Scientist: This site on small ribosomal subunit protein uS15 mixes greasy helical patches with charged side chains and exposed loop backbone. How does an antibody Fv cover the first while satisfying the rest?

Target: MSLDTTEKQQLINANQTHGTDTGSVEVQVAMLSERITKLSSHLQENKHDFSSRQGLLKMIGRRKRLLSYVRGKSEQRYNGLITKLGIRG

Starting Fv: VH: EVQLVQSGAELKKPGESLKISCKASGYIFIYSYFVWVRQMPGEGLEWMGSIYLENLKTRYSLSFEGRVTFSVDKSTTTAYLQWSSLKVSDSAIYYCARQNLMSIGLDADIPWGQGTLVTVSS VL: DIVMTQSPSSLSASVGDRVTITCRASQSLLLGVNWYQQKPGKAPKVLIYAASNLASGIPSRFSGSGSGSHFTLTISSLQPEDFATYYCQEGLLLVNTTFGQGTKVEIK

Backbone model:
Amino acid sequence: MSLDTTEKQQLINANQTHGTDTGSVEVQVAMLSERITKLSSHLQENKHDFSSRQGLLKMIGRRKRLLSYVRGKSEQRYNGLITKLGIRG
Amino acid sequence: EVQLVQSGAELKKPGESLKISCKASGYIFIYSYFVWVRQMPGEGLEWMGSIYLENLKTRYSLSFEGRVTFSVDKSTTTAYLQWSSLKVSDSAIYYCARQNLMSIGLDADIPWGQGTLVTVSS
Amino acid sequence: DIVMTQSPSSLSASVGDRVTITCRASQSLLLGVNWYQQKPGKAPKVLIYAASNLASGIPSRFSGSGSGSHFTLTISSLQPEDFATYYCQEGLLLVNTTFGQGTKVEIK
């Protein structure tokens, strides 16, 4: 059974134990991934929306930098994050 | 790791219907497209269309709209490609692929099925 | 629709040669192209995504470059296992997209 948007958000929220978790790198990557997914789907129906294409490129770049940071800190933390978010699958 | 296994080769006559399958093993994230690609004998790759797992919305290439139908059984994570009436010109290898939108712009592993050979001859 | 034109359509080269394949889009592509390798009887395999990023497990002799409407795939030192057909594909997504017509690489 596939994980829907509500279930994904609940899993992200369940990993927060303090208010500072809303700003953690893992939460930021999860939120960016949701935004990238939605914008990518939007662009399939609106291929000539150039401002949204530029926004997509910016978010992809930001997420890539955050993931590189996490991986530099811990390969295990990086692998756990990409598995949890479904990036590896 | 996601693997896609397609149904076996088909030998059909013009006018017959056909439904071929593409079963995903492993976890399939809901924000994924199943994609169908045709390769006619000795020819290149041709995008046929897609179905988005989250909302089951289909999109067809103009060449295939009205010729084929895509569907997905979410409980078995199996995508289907279906013709109501085959033509000899439908003889080709048909590939499925899955694209996970969560991995866009990263090291994107796009799994492909092994292909299904469809031969339509009178 | 975007038309993707590859050149050459085929080539023959020796082991160790540097091979360059080009792909032109009929209009500028902000999201670049993906490159695929397909060996006879096998499904395509992604080599390069987003114009220049090497996919996991792909040898470093493969590289991609380009932007806008002009993209290249380079094999720096051709190996016997590189006998295949290569395709470019418009954009990051394998959705609502177009493939180039392919470039067959034959090894002498």

Colleague: The heavy CDR-H3 loop lies against target Thr37, Arg63 and Ile87, while the light chain meets target Lys47, Phe50 and Leu57. Numbering is sequential along each chain. Every structure and binding verdict here comes from computation, not experiment.

Scientist: How does heavy p.Asn100Leu + light p.Glu90Asp compare with the start, our incumbent?

Colleague: It is predicted to bind worse. Asn100 hydrogen-bonds to the backbone of target Gly86, and Glu90 forms a salt bridge with target Lys47. Leucine's side chain cannot hydrogen-bond and aspartate has less reach, but the variant has no reliable placement, so either could be responsible.

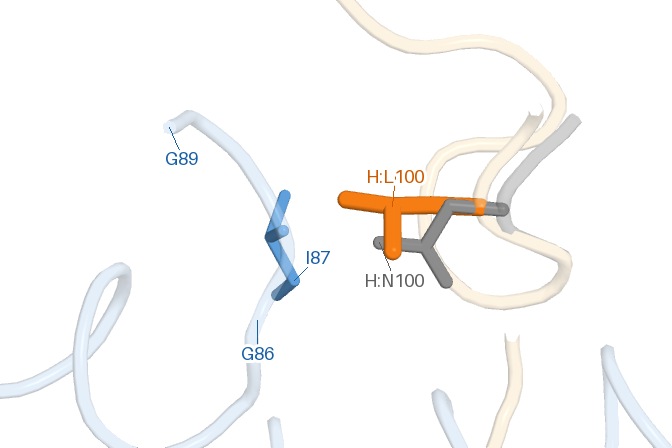
Heavy p.Asn100Leu beside target Gly86, Ile87 and Gly89, with the old side chain gray, the new orange and target residues blue. Dashes in these pictures mark polar contacts in a single prediction; a bond that most other predictions lack is treated as absent in the text.

Scientist: What about reversing a charge with heavy p.Arg59Asp?

Colleague: Predicted binding is about the same. Arg59, in CDR-H2, only grazes target Gln44 and Glu45, and aspartate makes no lasting contact, so there seems little to lose in this design.

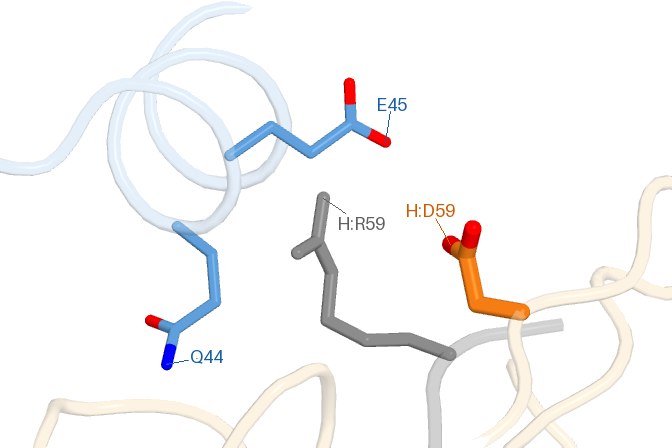
Heavy p.Arg59Asp near target Gln44 and Glu45.

Scientist: And heavy p.Phe29Trp + p.Arg98Phe?

Colleague: That is a poorer predicted binder. Phe29 rests against target Gly86, and Arg98 hydrogen-bonds to the backbone of target Gly89. Added bulk or the loss of a donor might hurt, but the modelled complex is too uncertain to say.

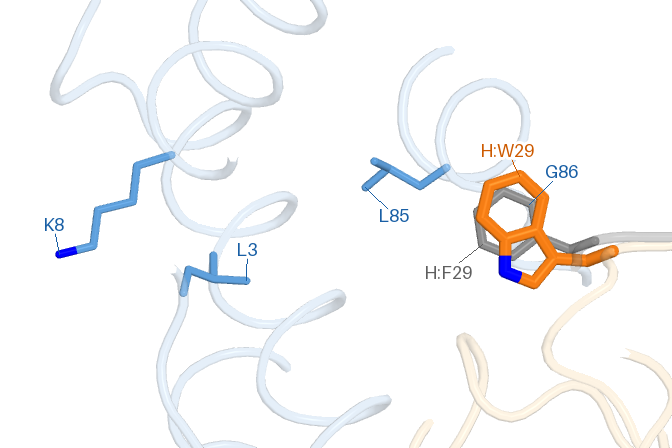
Heavy p.Phe29Trp near target Leu85 and Gly86.

Scientist: What happens with heavy p.Arg98Thr + p.Met102Asn?

Colleague: It is predicted to bind about equally well. Thr98 gives up the bond to target Gly89. Met102 nestles among target Ser33, Thr37, Leu85 and Ile87, whereas asparagine hydrogen-bonds to Thr37 and the Leu85 backbone, keeping the main-chain bond to target Arg63. Polar bonds may compensate for lost packing.

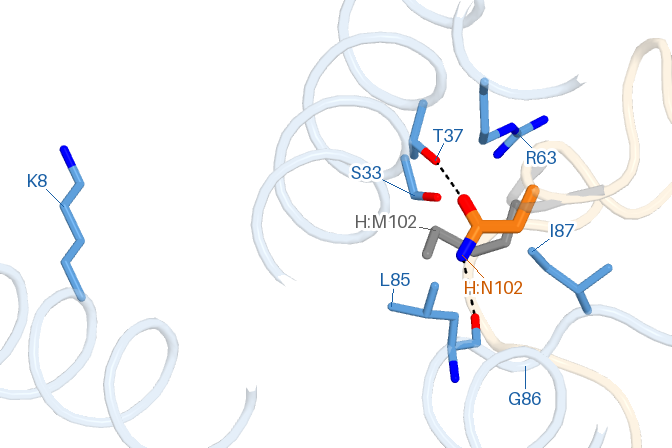
Heavy p.Met102Asn among target Thr37, Arg63, Leu85 and Ile87.

Scientist: How does heavy p.Phe29Ser fare?

Colleague: It is a better predicted binder and becomes the incumbent. Serine, in CDR-H1, merely brushes target Gly86, where the ring used to rest, while heavy Ile104 gains contact with target Ile36. Perhaps removing bulk lets CDR-H3 settle more closely.

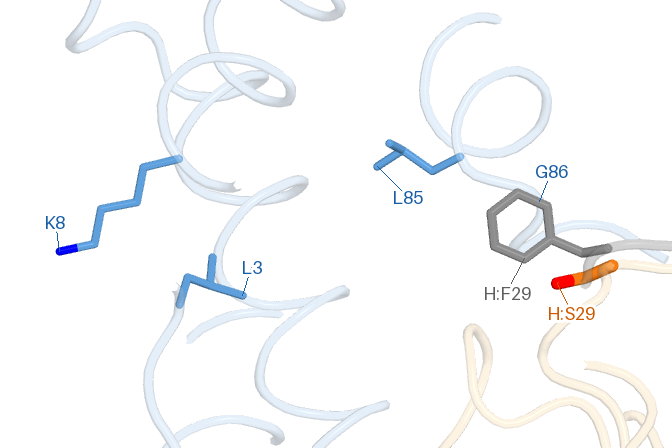
Heavy p.Phe29Ser near target Leu85 and Gly86.

Scientist: With Ser29 in place, what does heavy p.Asp107Asn do?

Colleague: Predicted binding hardly changes, so the incumbent stays. Neither residue holds a contact with the target. The light chain loses its contacts with target Phe50 and Lys47, including the Glu90 salt bridge, at no evident cost.

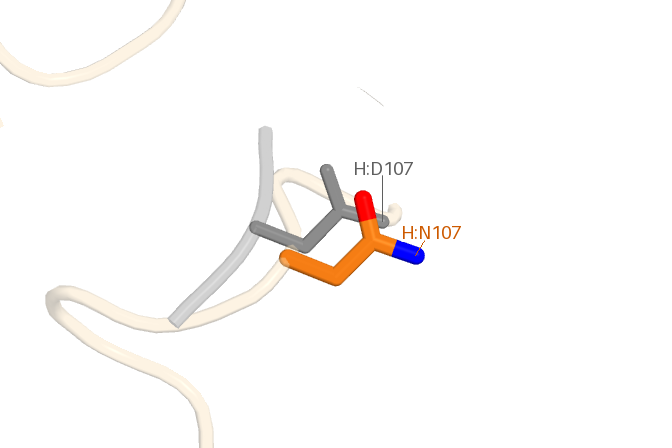
Heavy p.Asp107Asn, with no target residue close enough to draw.

Scientist: And heavy p.Leu101Asn + light p.Leu30Val?

Colleague: The pair is predicted to bind much as the incumbent does. Position 101 trades packing against target Thr37, Ser40 and Ser41 for a hydrogen bond to Ser40. The shorter Val30 keeps target Arg53 but loses Phe50. New bonds from heavy Ser29 and Asn100 to the target's terminal backbone may offset those losses.

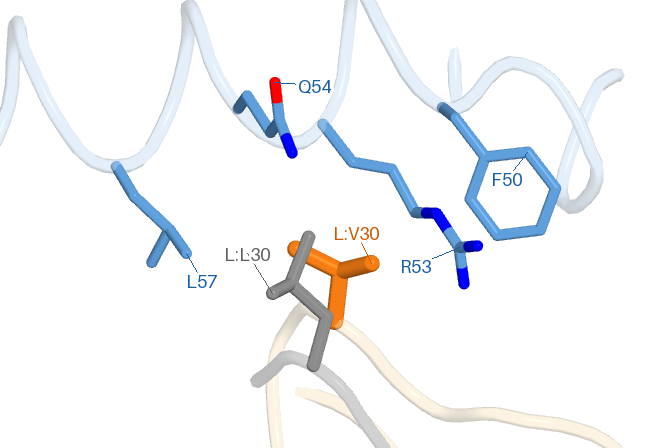
Light p.Leu30Val beside target Phe50 and Arg53.

Scientist: What about two tyrosines, heavy p.Leu101Tyr + p.Asp109Tyr?

Colleague: That design is predicted to bind far worse. Leu101 sits against the target helix at Thr37, Ser40 and Ser41, while Asp109 skims target Gly89. A ring could crowd either spot, but no dependable pose emerges to show which.

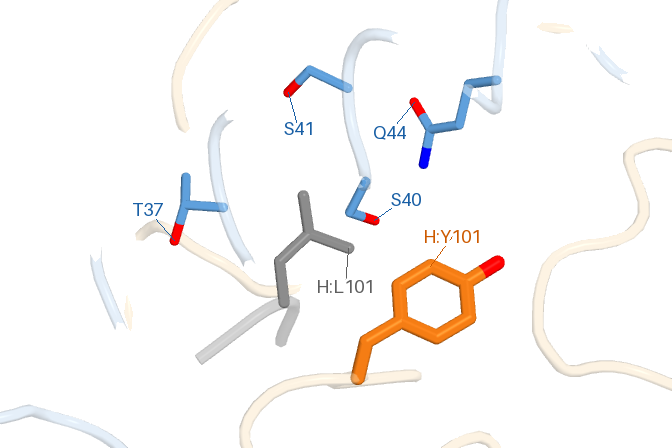
Heavy p.Leu101Tyr beside target Thr37, Ser40 and Ser41.

Scientist: Where does heavy p.Ser103Asn + p.Leu106Val land?

Colleague: About level with the incumbent in predicted binding. Asn103 keeps serine's contact with target Ile87 and adds a hydrogen bond to its backbone. Val106 still touches target Leu67 and Ile87 but, unlike leucine, misses Arg63 and Lys64. Gain and loss may cancel.

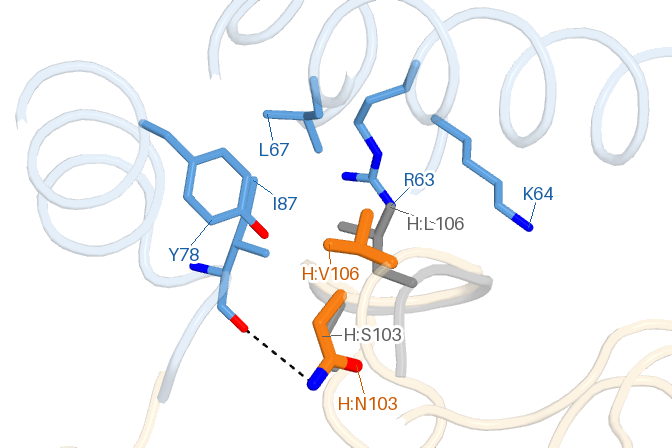
Heavy p.Ser103Asn + p.Leu106Val near target Arg63, Lys64, Leu67 and Ile87.

Scientist: How about heavy p.Asp107Asn + light p.Leu31Phe?

Colleague: It is predicted to bind better, and both substitutions enter the incumbent. Leu31, in CDR-L1, touches target Leu57, whereas phenylalanine also reaches target Leu43 and Arg53. Asn107 still makes no lasting contact and was neutral alone, so the ring's broader coverage probably explains the gain, despite a lost salt bridge between heavy Lys57 and target Glu45.

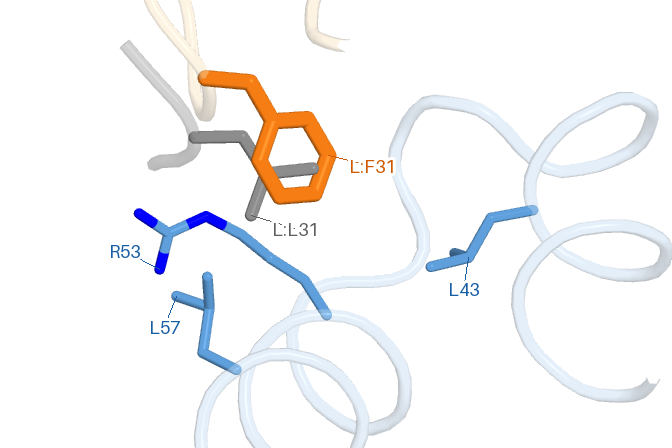
Light p.Leu31Phe against target Leu43, Arg53 and Leu57.

Scientist: On that background, what does heavy p.Asn100Leu + light p.Glu90Trp give?

Colleague: A far poorer predicted binder. Neither new side chain can reproduce the old polar link, Asn100 to the target Gly86 backbone or Glu90 to target Lys47. The complex cannot be placed with confidence, and the two effects remain entangled.

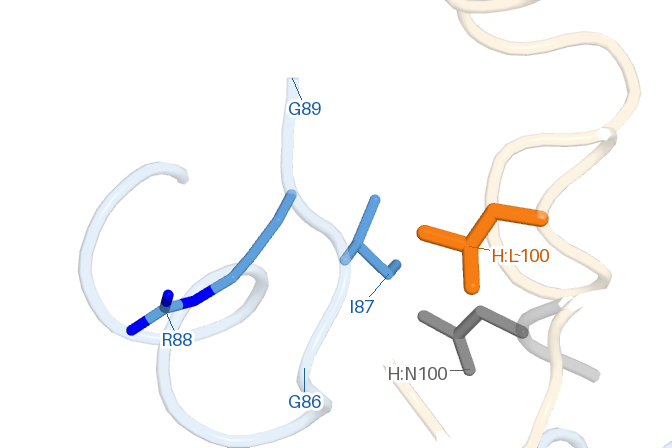
Heavy p.Asn100Leu beside target Gly86, Ile87, Arg88 and Gly89.

Scientist: And heavy p.Tyr33Lys + light p.Glu90Asp?

Colleague: It is predicted to bind far worse. Tyr33 lies against target Gln44, which lysine scarcely reaches, and Asp90 drops the salt bridge to target Lys47. Light Leu30 also loses target Phe50 and its backbone bond to Arg53. The shorter acid and the missing ring could both contribute.

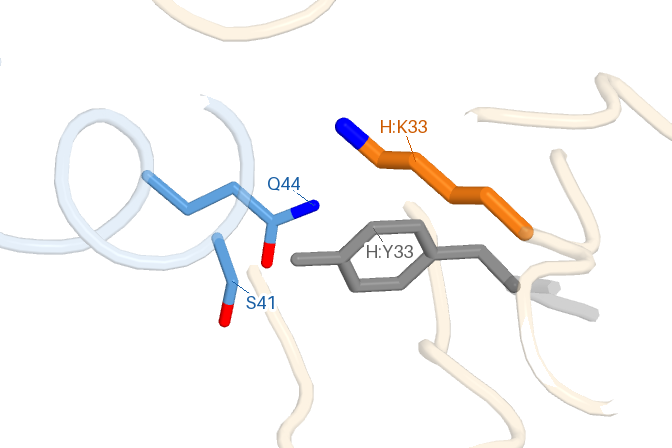
Heavy p.Tyr33Lys near target Ser41 and Gln44.

Scientist: What comes of heavy p.Leu106Glu + p.Ala108Phe?

Colleague: This is a better predicted binder, and both substitutions carry forward. Glu106 keeps leucine's packing against target Leu67 and Ile87 while turning a simple contact with Lys64 into a salt bridge. Heavy Gly105 adds a backbone bond to that lysine. Position 108 has no stable target contact before or after. Charge pairing is a plausible explanation, but Phe108 could help indirectly, and neither is tested alone.

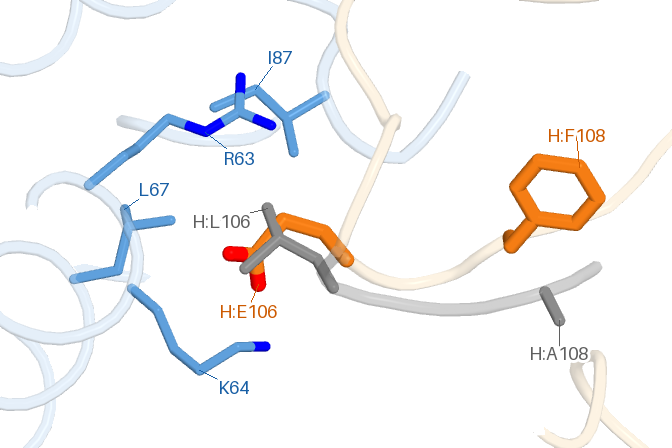
Heavy p.Leu106Glu + p.Ala108Phe near target Arg63, Lys64, Leu67 and Ile87.

Scientist: What does light p.Asn96Asp do?

Colleague: It is predicted to bind worse. In the incumbent, this CDR-L3 asparagine hydrogen-bonds with target Gln44, Glu45 and Lys47. Aspartate keeps only the main-chain bond to Lys47, and heavy Arg59 loses the salt bridge it now makes with Glu45. Replacing an amide donor with a negative charge beside that glutamate probably disrupts the network.

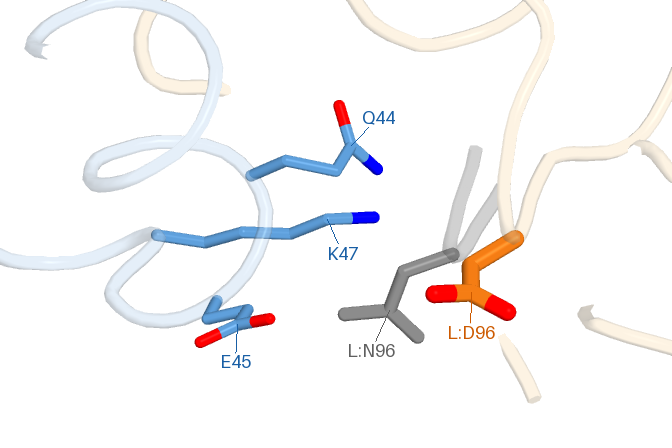
Light p.Asn96Asp beside target Gln44, Glu45 and Lys47.

Scientist: And heavy p.Ile28His + p.Ser103Tyr?

Colleague: That makes a poorer predicted binder. Position 28 stays at the fringe of the target's tail. Tyr103 leaves target Ile87 to lie along Ile82, Leu85 and Gly86, with hydrogen bonds to the target backbone, while heavy Arg98 loses its bond to target Gly89. The new contacts do not explain the decline, and neither substitution is isolated.

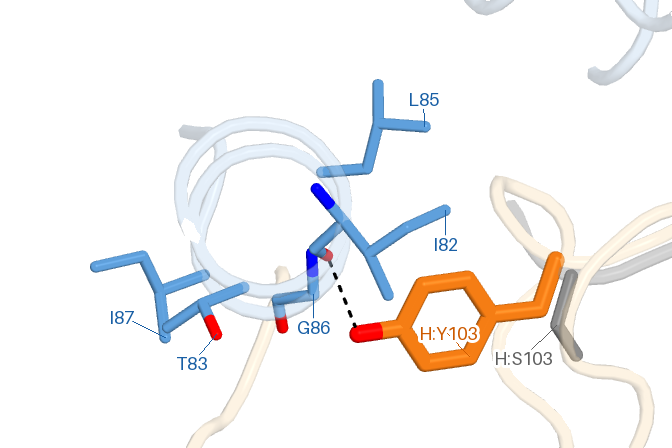
Heavy p.Ser103Tyr near target Ile82, Leu85, Gly86 and Ile87.

Scientist: Which design comes out best overall?

Colleague: The one carrying heavy p.Phe29Ser + p.Leu106Glu + p.Asp107Asn + p.Ala108Phe + light p.Leu31Phe. It is predicted to bind far better than the start, with a confidently modelled interface.

Final Fv: VH: EVQLVQSGAELKKPGESLKISCKASGYISIYSYFVWVRQMPGEGLEWMGSIYLENLKTRYSLSFEGRVTFSVDKSTTTAYLQWSSLKVSDSAIYYCARQNLMSIGENFDIPWGQGTLVTVSS VL: DIVMTQSPSSLSASVGDRVTITCRASQSLLFGVNWYQQKPGKAPKVLIYAASNLASGIPSRFSGSGSGSHFTLTISSLQPEDFATYYCQEGLLLVNTTFGQGTKVEIK

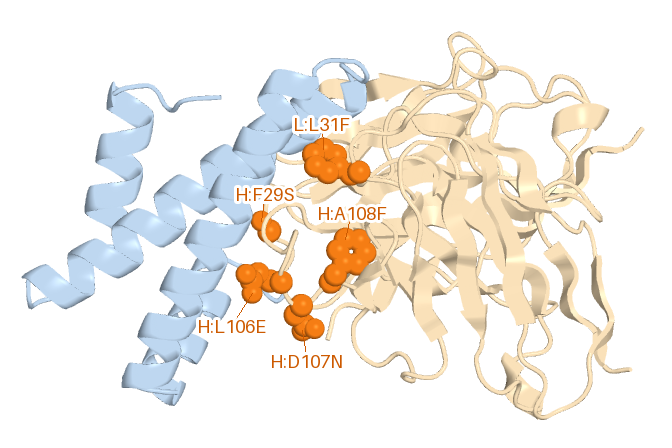
The whole final complex, with the target pale blue, the binder pale orange and side chains that differ from the start as orange spheres.

Scientist: So what does this target want from a binder?

Colleague: The predictions favor a small residue at heavy 29, an aromatic ring at light 31 over target Leu43, Arg53 and Leu57, and an amide at light 96 beside target Gln44 and Glu45. CDR-H3 carries the other side of the interface, with backbone bonds from heavy 102 and 104 to target Arg63 and, alongside Phe108, a glutamate at heavy 106 pairing with target Lys64. Heavy 101 to 103 accept asparagine in the combinations tried.

They also favor keeping heavy Tyr33, heavy Asn100 and light Glu90, although that evidence comes only from paired trials. Avoid an acid at light 96, and be wary of large rings at heavy 29, 101 and 103, each of which appears in a poorer predicted binder.